Changing a nanobody against a DUF493 domain

A lone phenylalanine, set on a strand, was the only aromatic residue in the site that this nanobody (VHH) covered. The target was a DUF493 domain-containing protein from Ignavibacteria, possibly one domain of a longer chain. Every structure and outcome here was a computed prediction, and none was measured in a laboratory.

Target sequence: MILGENEKRPQIEYPCEWSYRIIGDDIKKMVEAVEDAVKDLQYDLQASNISDKGNYFSISLKVFVENEVIRDIIYEKIKSHKNVKMVF

Starting binder sequence: QVQLVESGGGLVQAGGSLRLSCAASGYTSSIKIIGWFRQAPGKEREGVAAMVESLGMTLYADSVKGRFTISRDKGKNTVYLQMDSLKPEDTATYYCAASDGYGFGEELLQWGQGTQVTVSS

A model of the two together, with the target as the first chain:
């Protein structure tokens, strides 16, 4: 194998800023879910969209993460909340 | 019990501006979220903008971001929708809506009567 073929994806250098989009049906519960997941970290949380039918909201989270484990823990914590329907 | 009355609709040329008003009366302290929806003939009602004052948040549909602004007049219990750079596809009946929860789904929802906005090319 030549040198470049064992790394097909870009390597992520940590710490880095990571972005999530959170979609749900209760804006207050969605904000609480995010804040519980990231409260000791440097983050920015902004309202983003109301869906076309008005049934869902989206919010955008940017957070500095120390490593992949922390990044994945944040994802799972946010996703686990009842009023969070999707995390990208 | 909350009553909502929209006003400010009309006919405007593409590229123009309008400001819609939603006057709220009754037990307005119960309102947690207030927003604007619209419905064009033959289409489903769609969300346009929402304001959650207790969280300091405003939210917009992608189709209106950068062109529409939702705001509030504390002295009159009035919410506004400033609509700039209007396009023919913005033509619709615009409705104000309020909820005593933090969503427009299963929470109590009050609607206004609607105000017509027509944007000509």
């Amino acid at each position: 194998m030549i040198l470049g073929e064992n790394e097909k994806r870009p390597q992520i250098e940590y710490p880095c800023e990571w972005s999530y989009r959170i979609i749900g049906d209760d804006i207050k519960k969605m904000v609480e879910a995010v804040e519980d997941a990231v409260k000791d970290l440097q983050y920015d949380l902004q309202a983003s969209n109301i869906s076309d039918k008005g049934n869902y909201f989206s919010i955008s989270l940017k957070v500095f993460v120390e490593n992949e484990v922390i990044r994945d823990i944040i994802y799972e914590k946010i996703k686990s909340h009842k009023n969070v329907k999707m995390v990208f | 019990q909350v009553q909502l009355v929209e006003s400010g609709g009309g006919l405007v040329q593409a590229g123009g501006s309008l400001r819609l008003s939603c006057a709220a009366s009754g037990y307005t302290s119960s309102i947690k979220i207030i927003g604007w929806f619209r419905q064009a003939p033959g289409k489903e009602r769609e969300g346009v903008a929402a304001m959650v004052e207790s969280l300091g948040m405003t939210l917009y549909a992608d189709s209106v971001k950068g062109r529409f602004t939702i705001s509030r007049d504390k002295g009159k219990n009035t919410v506004y929708l400033q609509m700039d750079s209007l396009k023919p596809e913005d033509t619709a009946t615009y409705y104000c809506a309020a909820s005593d929860g933090y969503g427009f789904g299963e929470e109590l929802l009050q609607w206004g009567q609607g105000t017509q906005v027509t944007v000509s090319s």

Residues are numbered sequentially along each chain, without an antibody numbering scheme. That phenylalanine was the target's Phe57. The site also took in a helix bearing Ile27, Lys28 and Val31, a strand including Ala47 to Ile50, and a loop from Ser51 to Asn55. The binder met it with all three binding loops (CDR1 to CDR3) and part of its framework. Each trial changed the binder alone and was compared with the working design, the best one up to that point.

Trial 1. If isoleucine 33 was changed to phenylalanine and tyrosine 102 to isoleucine, predicted binding was far poorer. In CDR1, Ile33 had rested against the target's Phe57. In CDR3, Tyr102 had lain against the target's Ile27 and Lys28, with a backbone hydrogen bond to Ile27. The variant had no reliable placement, and the two changes could not be judged separately.

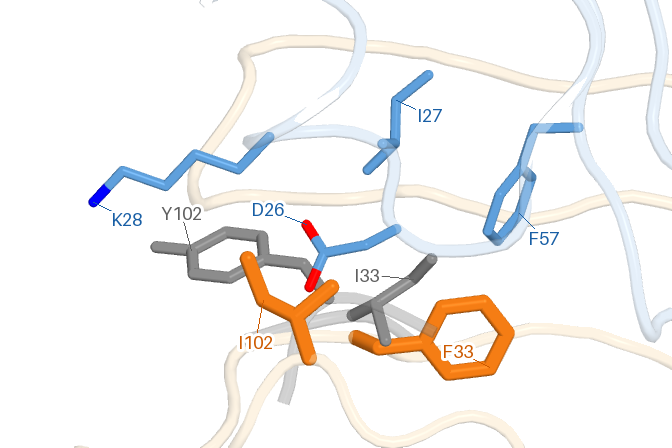
Isoleucine 33 to phenylalanine and tyrosine 102 to isoleucine, overlaid on the earlier pose, with old side chains gray, new ones orange and the target's Ile27, Lys28 and Phe57 blue. Each close-up shows one of several predicted models, with close polar atoms joined by dashes; the text follows the consensus of the predictions, so the two can differ.

Trial 2. As a variant of the working design, leucine 55 to valine was predicted to be a much weaker binder. Leu55, in CDR2, had touched the target's Ile27 and Lys28, and without it no convincing complex emerged. Valine is also nonpolar but is one carbon shorter, so it may have fallen short of the helix.

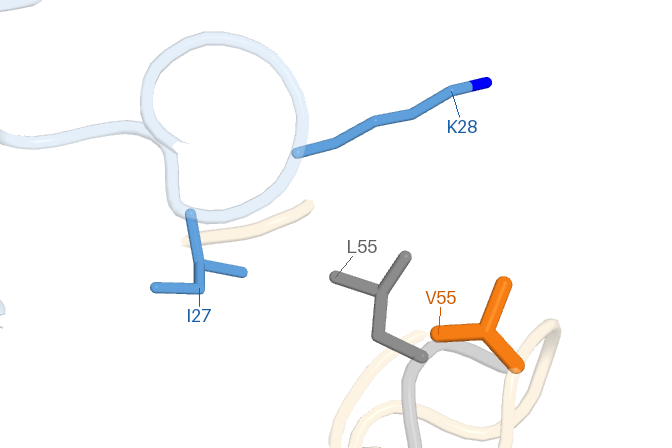
Leucine 55 to valine, beside the target's Ile27 and Lys28.

Trial 3. Consider valine 52 to tryptophan, which greatly worsened predicted binding. The small CDR2 valine had sat against the target's Ile27, whereas the variant could not be placed with confidence. Tryptophan's double ring probably needed more room than this spot offered.

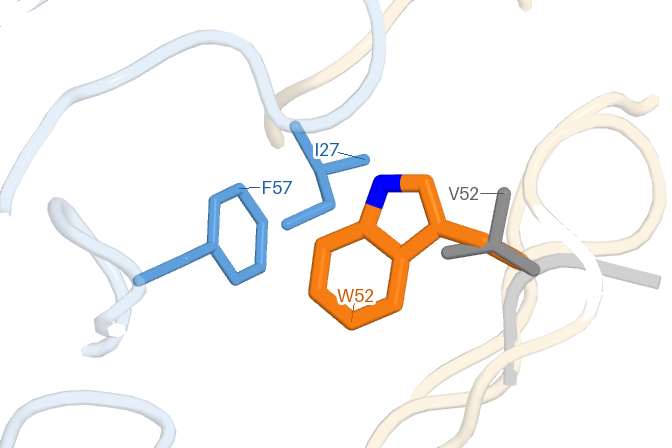
Valine 52 to tryptophan, overlaid on the earlier pose near the target's Ile27 and Phe57.

Trial 4. If leucine 55 became asparagine and tyrosine 102 became phenylalanine, binding was expected to be far poorer. Both original residues had leaned on the target's Ile27 and Lys28, and the new pose was uncertain. Asparagine put a polar amide by a nonpolar surface, while phenylalanine kept the ring but lacked the hydroxyl. Either could have mattered.

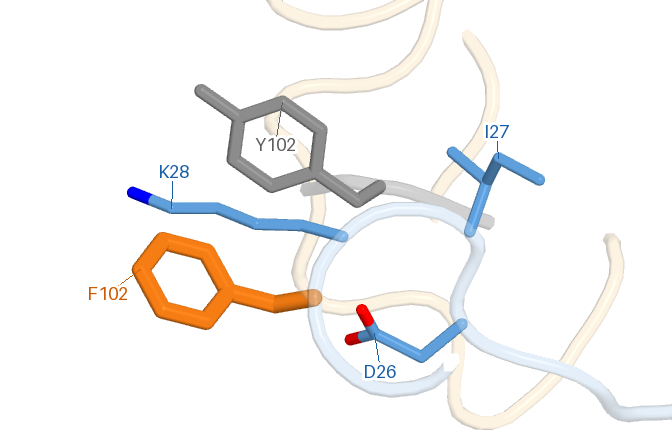
Tyrosine 102 to phenylalanine, overlaid on the earlier pose by the target's Asp26, Ile27 and Lys28.

Trial 5. As a variant, phenylalanine 104 to alanine was a far weaker binder in the prediction. The CDR3 ring had covered the target's Ile50 and Phe57, and no dependable pose remained after its removal. A methyl group presumably buried too little of those two hydrophobic side chains.

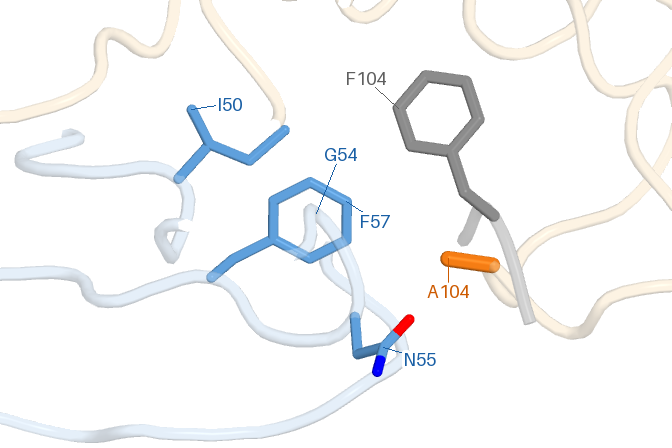
Phenylalanine 104 to alanine, overlaid on the earlier pose by the target's Ile50 and Phe57.

Trial 6. Consider leucine 59 to glycine, which sharply worsened computed binding. Leu59, in CDR2, had fitted against the target's Ala47, Asn49 and Phe57. The variant found no clear position on the target. Glycine removes the side chain and frees the backbone, so it may have both left a gap and loosened the binder.

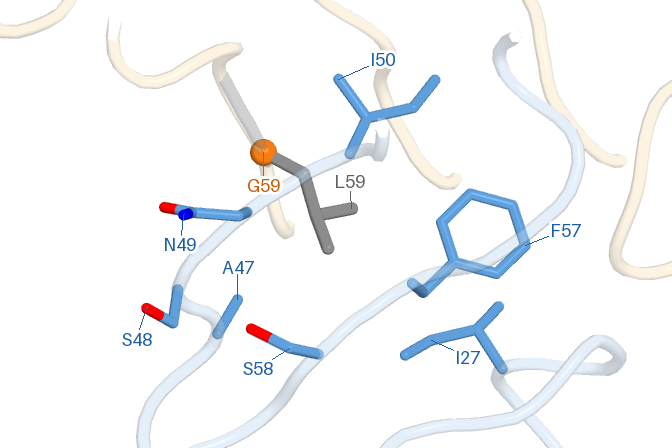
Leucine 59 to glycine, overlaid on the earlier pose by the target's Ala47, Asn49 and Phe57.

Trial 7. If leucine 55 was changed to tyrosine and methionine 57 to phenylalanine, predicted binding was better. Tyr55 kept leucine's contacts with the target's Ile27 and Lys28 and added Val31. The binder's new Phe57 kept methionine's contacts with the target's Ile27, Val31 and Ala47 and added Leu45. The broad rings seemed to cover more of the nonpolar surface between helix and strand, though their separate contributions were unknown. Both entered the working design.

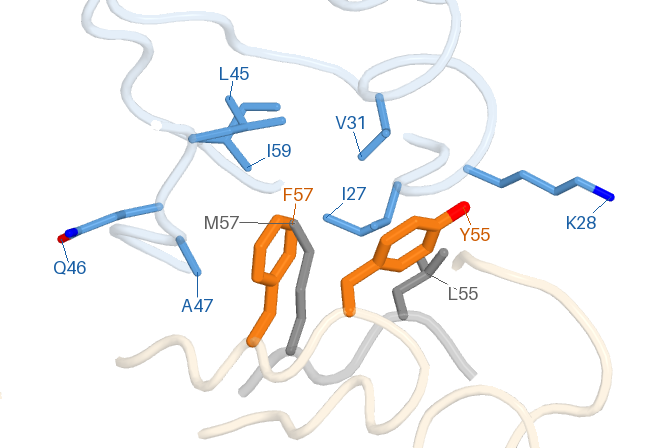
Leucine 55 to tyrosine and methionine 57 to phenylalanine, with the target's Ile27, Lys28, Val31, Leu45 and Ala47.

Trial 8. As a variant of this new working design, tyrosine 102 to isoleucine was predicted to bind far more weakly. Here Tyr102 had lain along the target's Lys28 and made its backbone hydrogen bond to Ile27. Isoleucine, this time alone, gave no trustworthy pose. It has the same backbone groups, so the loss probably came from the side chain, whose compact, branched shape differs from a flat ring.

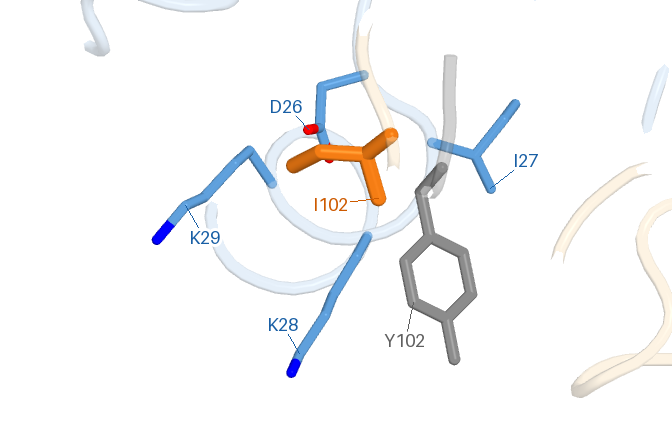
Tyrosine 102 to isoleucine, overlaid on the earlier pose by the target's Ile27 and Lys28.

Trial 9. Consider tyrosine 55 to valine with threonine 58 to asparagine, which made predicted binding much worse. Where Tyr55 had covered the target's Ile27, Lys28 and Val31, valine only grazed the first two. Position 58, also in CDR2, went from brushing the target's Ala47 and Ser48 to brushing Ala47 alone. Valine's short reach was a plausible cause, given trial 2, but asparagine could have contributed.

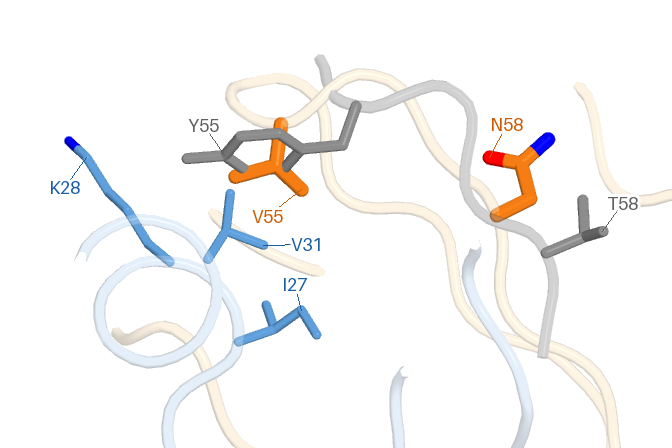
Tyrosine 55 to valine and threonine 58 to asparagine, with the target's Ile27, Lys28 and Val31.

Trial 10. If tyrosine 55 became arginine, modelled binding was far poorer. Arg55 formed a salt bridge with the target's Glu35, and the binder's Tyr60 gained a backbone hydrogen bond to the target's Ser48. However, tyrosine's packing against Ile27, Lys28 and Val31 was gone. Exposed salt bridges compete with water, and this one apparently could not repay the lost nonpolar contact.

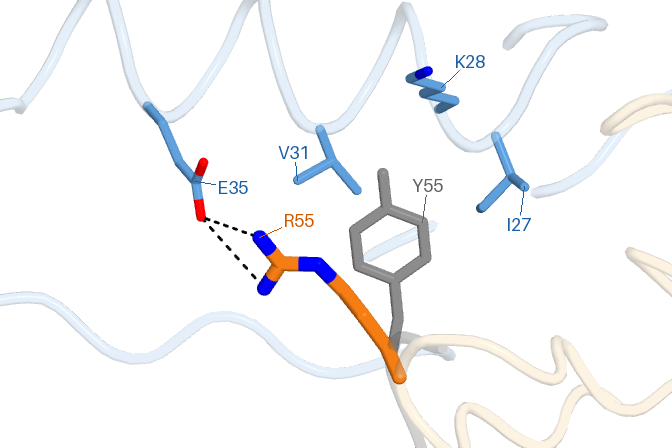
Tyrosine 55 to arginine, with the target's Ile27, Lys28, Val31 and Glu35.

Trial 11. As a variant of the working design, threonine 58 to leucine was a stronger predicted binder. Both residues merely skimmed the target's Ala47 and Ser48, so the contacts did not explain the gain. An effect on the shape of CDR2 was possible but unproven. Leu58 was carried forward.

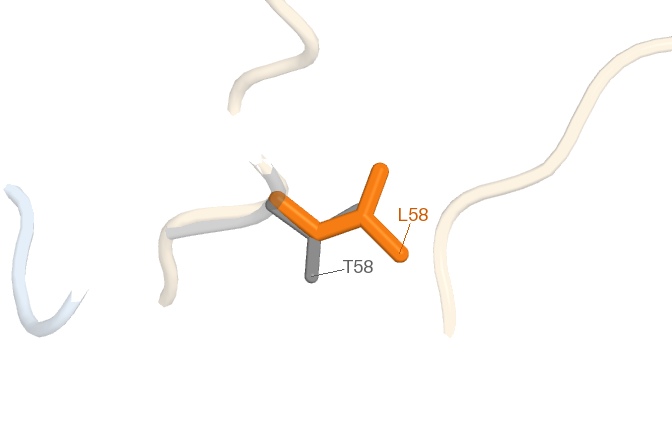
Threonine 58 to leucine, with no target residue near enough to be drawn.

Trial 12. Consider phenylalanine 57 to serine with leucine 59 to isoleucine, which greatly worsened expected binding. The binder's Phe57 had spanned the target's Ile27, Val31, Leu45, Ala47 and Ile59, while Leu59 had met the target's Ala47, Asn49 and Phe57. The variant's placement was unresolved. Small, polar serine could hardly cover that patch, and isoleucine moved the branch point at 59, but neither was tested alone.

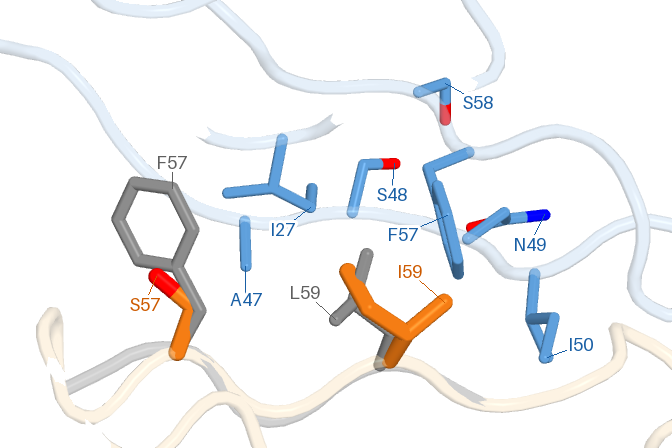
Phenylalanine 57 to serine and leucine 59 to isoleucine, overlaid on the earlier pose by the target's Ile27, Ala47, Asn49 and Phe57.

Trial 13. If leucine 58 was changed to methionine and leucine 59 to asparagine, predicted binding was much poorer. No credible pose resulted. Leu58 had scarcely met the target, whereas Leu59 had pressed against its Ala47, Asn49 and Phe57. A polar amide at 59 was thus the more obvious suspect, although trial 11 had shown that position 58 could matter too.

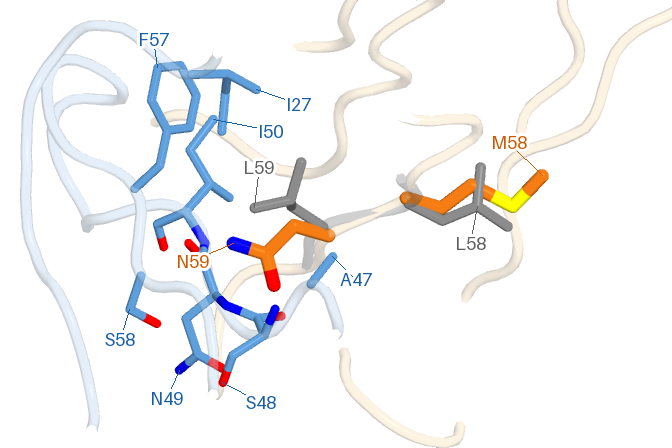
Leucine 58 to methionine and leucine 59 to asparagine, overlaid on the earlier pose by the target's Ala47, Asn49 and Phe57.

Trial 14. As a variant, phenylalanine 57 to leucine with tyrosine 102 to glutamine was computed to be a far weaker binder. One ring had filled the target's patch around Val31 and Leu45, the other had lain by Lys28, and both had touched Ile27. Without them the complex was poorly defined. Less coverage of the helix was a likely reason, but the pairing left open whether leucine alone would have served.

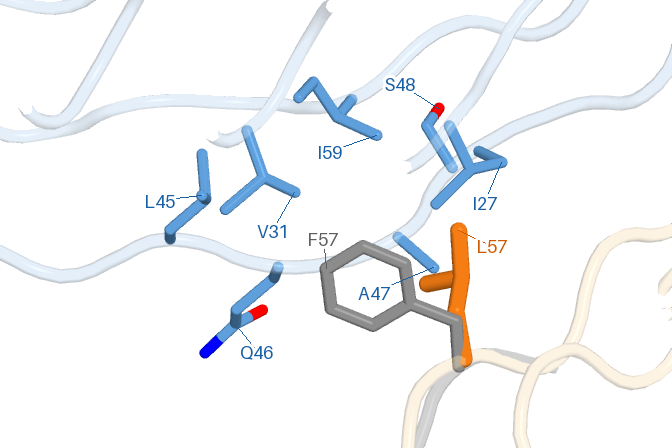
Phenylalanine 57 to leucine, overlaid on the earlier pose by the target's Ile27, Val31, Leu45, Ala47 and Ile59.

Trial 15. Consider leucine 59 to valine, which sharply worsened predicted binding. Valine still touched the target's Ala47, Asn49 and Phe57, and added Ile50. Elsewhere, the binder's Tyr55 lost the target's Ile27, and the binder's Phe57 lost the target's Ile59. The shorter side chain may have shifted how CDR2 sat, although these modest differences did not clearly account for so large a drop.

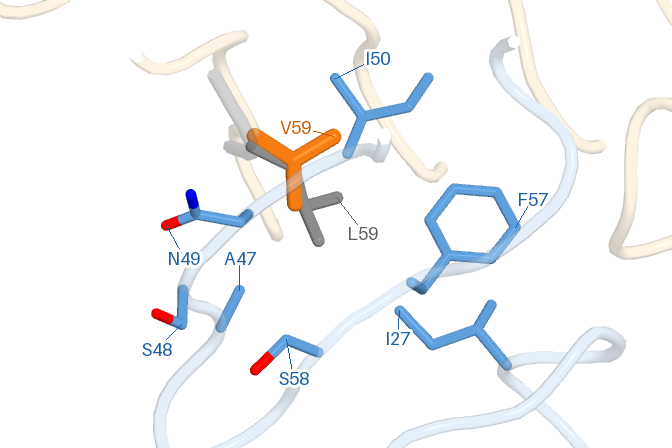
Leucine 59 to valine, with the target's Ala47, Asn49, Ile50 and Phe57.

Trial 16. If isoleucine 33 became valine and leucine 58 became proline, binding was expected to be far poorer. Ile33 had touched the target's Phe57, Leu58 had only grazed its Ala47 and Ser48, and the variant lacked a settled pose. Valine offered less reach, and proline restricts the backbone and removes its hydrogen-bond donor. Either might have been responsible.

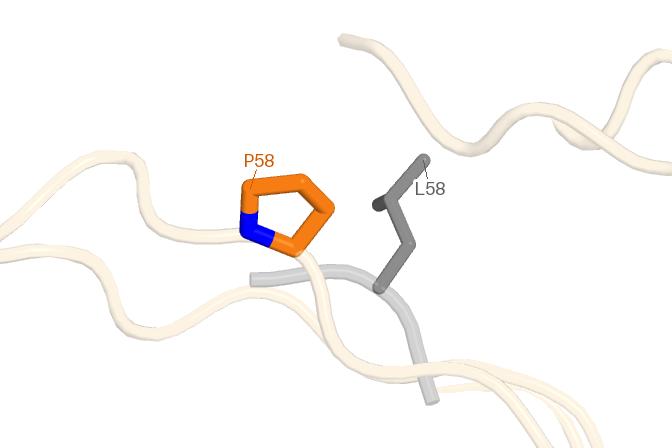
Leucine 58 to proline, with no target residue close enough to appear.

Trial 17. As a variant of the working design, glycine 103 to threonine with glutamate 106 to glutamine was predicted to bind more strongly. In CDR3, Gly103 had only brushed the target's Asp25 and Phe57, whereas Thr103 rested against Asp26. Glu106 had made no lasting contact, whereas Gln106 hydrogen-bonded to the backbone of the target's Lys53. Threonine may have steadied the loop, and glutamine can donate a hydrogen bond where glutamate cannot, but the credit could not be divided. The two CDR2 contacts lost in trial 15 disappeared here too, suggesting that they were dispensable. Both changes were kept.

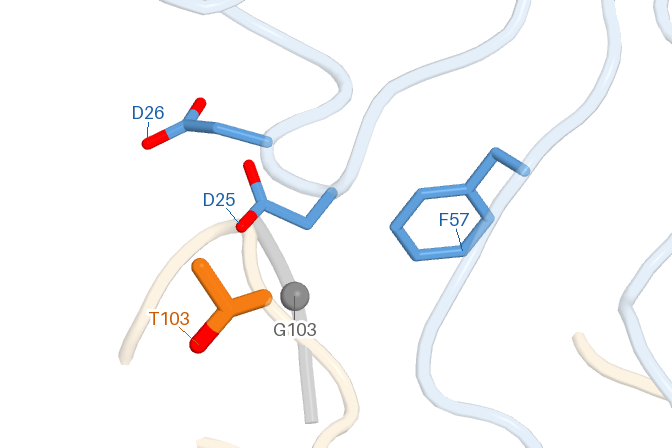
Glycine 103 to threonine, with the target's Asp25, Asp26 and Phe57.

Trial 18. Consider phenylalanine 104 to asparagine, which made computed binding far worse. The ring had still been covering the target's Ile50 and Phe57, and the variant could not be positioned reliably. Together with the alanine result, this suggested that the spot needed a large nonpolar side chain.

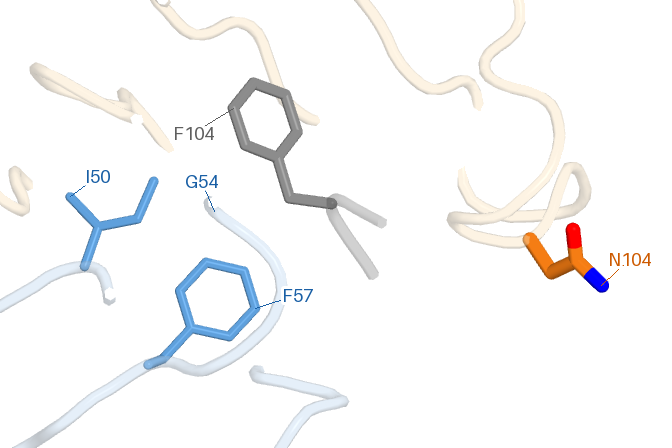
Phenylalanine 104 to asparagine, overlaid on the earlier pose by the target's Ile50, Gly54 and Phe57.

Trial 19. If tyrosine 102 was changed to leucine and phenylalanine 104 to proline, predicted binding was much poorer. These rings had met the target's Ile27 and Lys28, and its Ile50 and Phe57, respectively. No firm pose survived their replacement. Both positions had already proved sensitive singly, and proline may also have distorted CDR3.

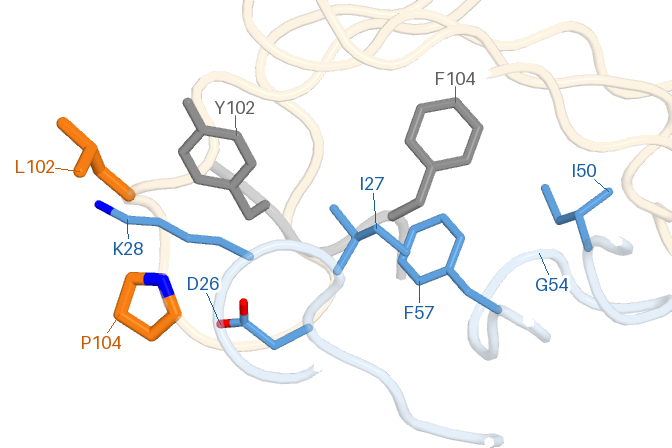
Tyrosine 102 to leucine and phenylalanine 104 to proline, overlaid on the earlier pose by the target's Ile27, Lys28, Ile50 and Phe57.

The best design overall came from trial 17 and carried five changes: Tyr55, Phe57, Leu58, Thr103 and Gln106. It was predicted to bind far better than the starting design, with a confidently modelled interface.

Final binder sequence: QVQLVESGGGLVQAGGSLRLSCAASGYTSSIKIIGWFRQAPGKEREGVAAMVESYGFLLYADSVKGRFTISRDKGKNTVYLQMDSLKPEDTATYYCAASDGYTFGQELLQWGQGTQVTVSS

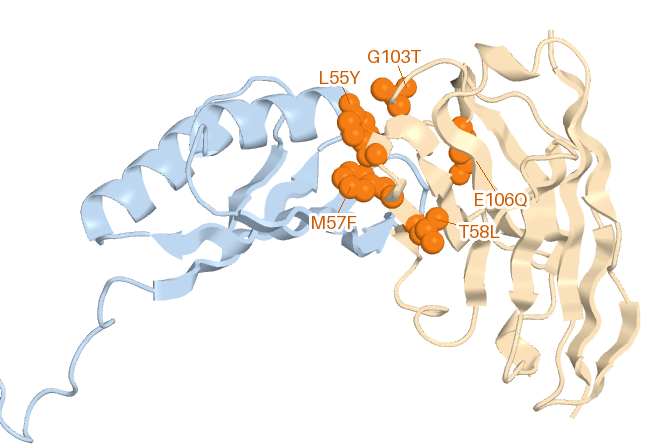
The whole final complex, with the target pale blue, the binder pale orange and side chains that differ from the start as orange spheres.

The predictions favored broad nonpolar coverage of two neighboring target surfaces. Around the target's Ile27, Lys28, Val31 and Leu45, they favored aromatic rings at binder positions 55, 57 and 102, with a small valine at 52. Around the target's Phe57, they favored the binder's Phe104 and Leu59, alongside Ile33, which was never changed alone. At the margins, they preferred leucine at 58, for unclear reasons, and the uncharged polar pair Thr103 and Gln106.

The binder's framework supplied polar contacts that no trial tested. Gly47 and Tyr60 made backbone hydrogen bonds to the target's Asp52 and Ile50, Asp62 and Lys65 hydrogen-bonded to its Asn49, and Glu44 formed a salt bridge with its Lys53. The binder's Glu46 remained near the like-charged target Asp52.

The predictions argued against shortening the side chain at 55 or 59, replacing the ring at 102 with isoleucine, placing a small or polar residue at 104, or putting tryptophan at 52. They also disfavored trading nonpolar contact with the target's helix for a salt bridge.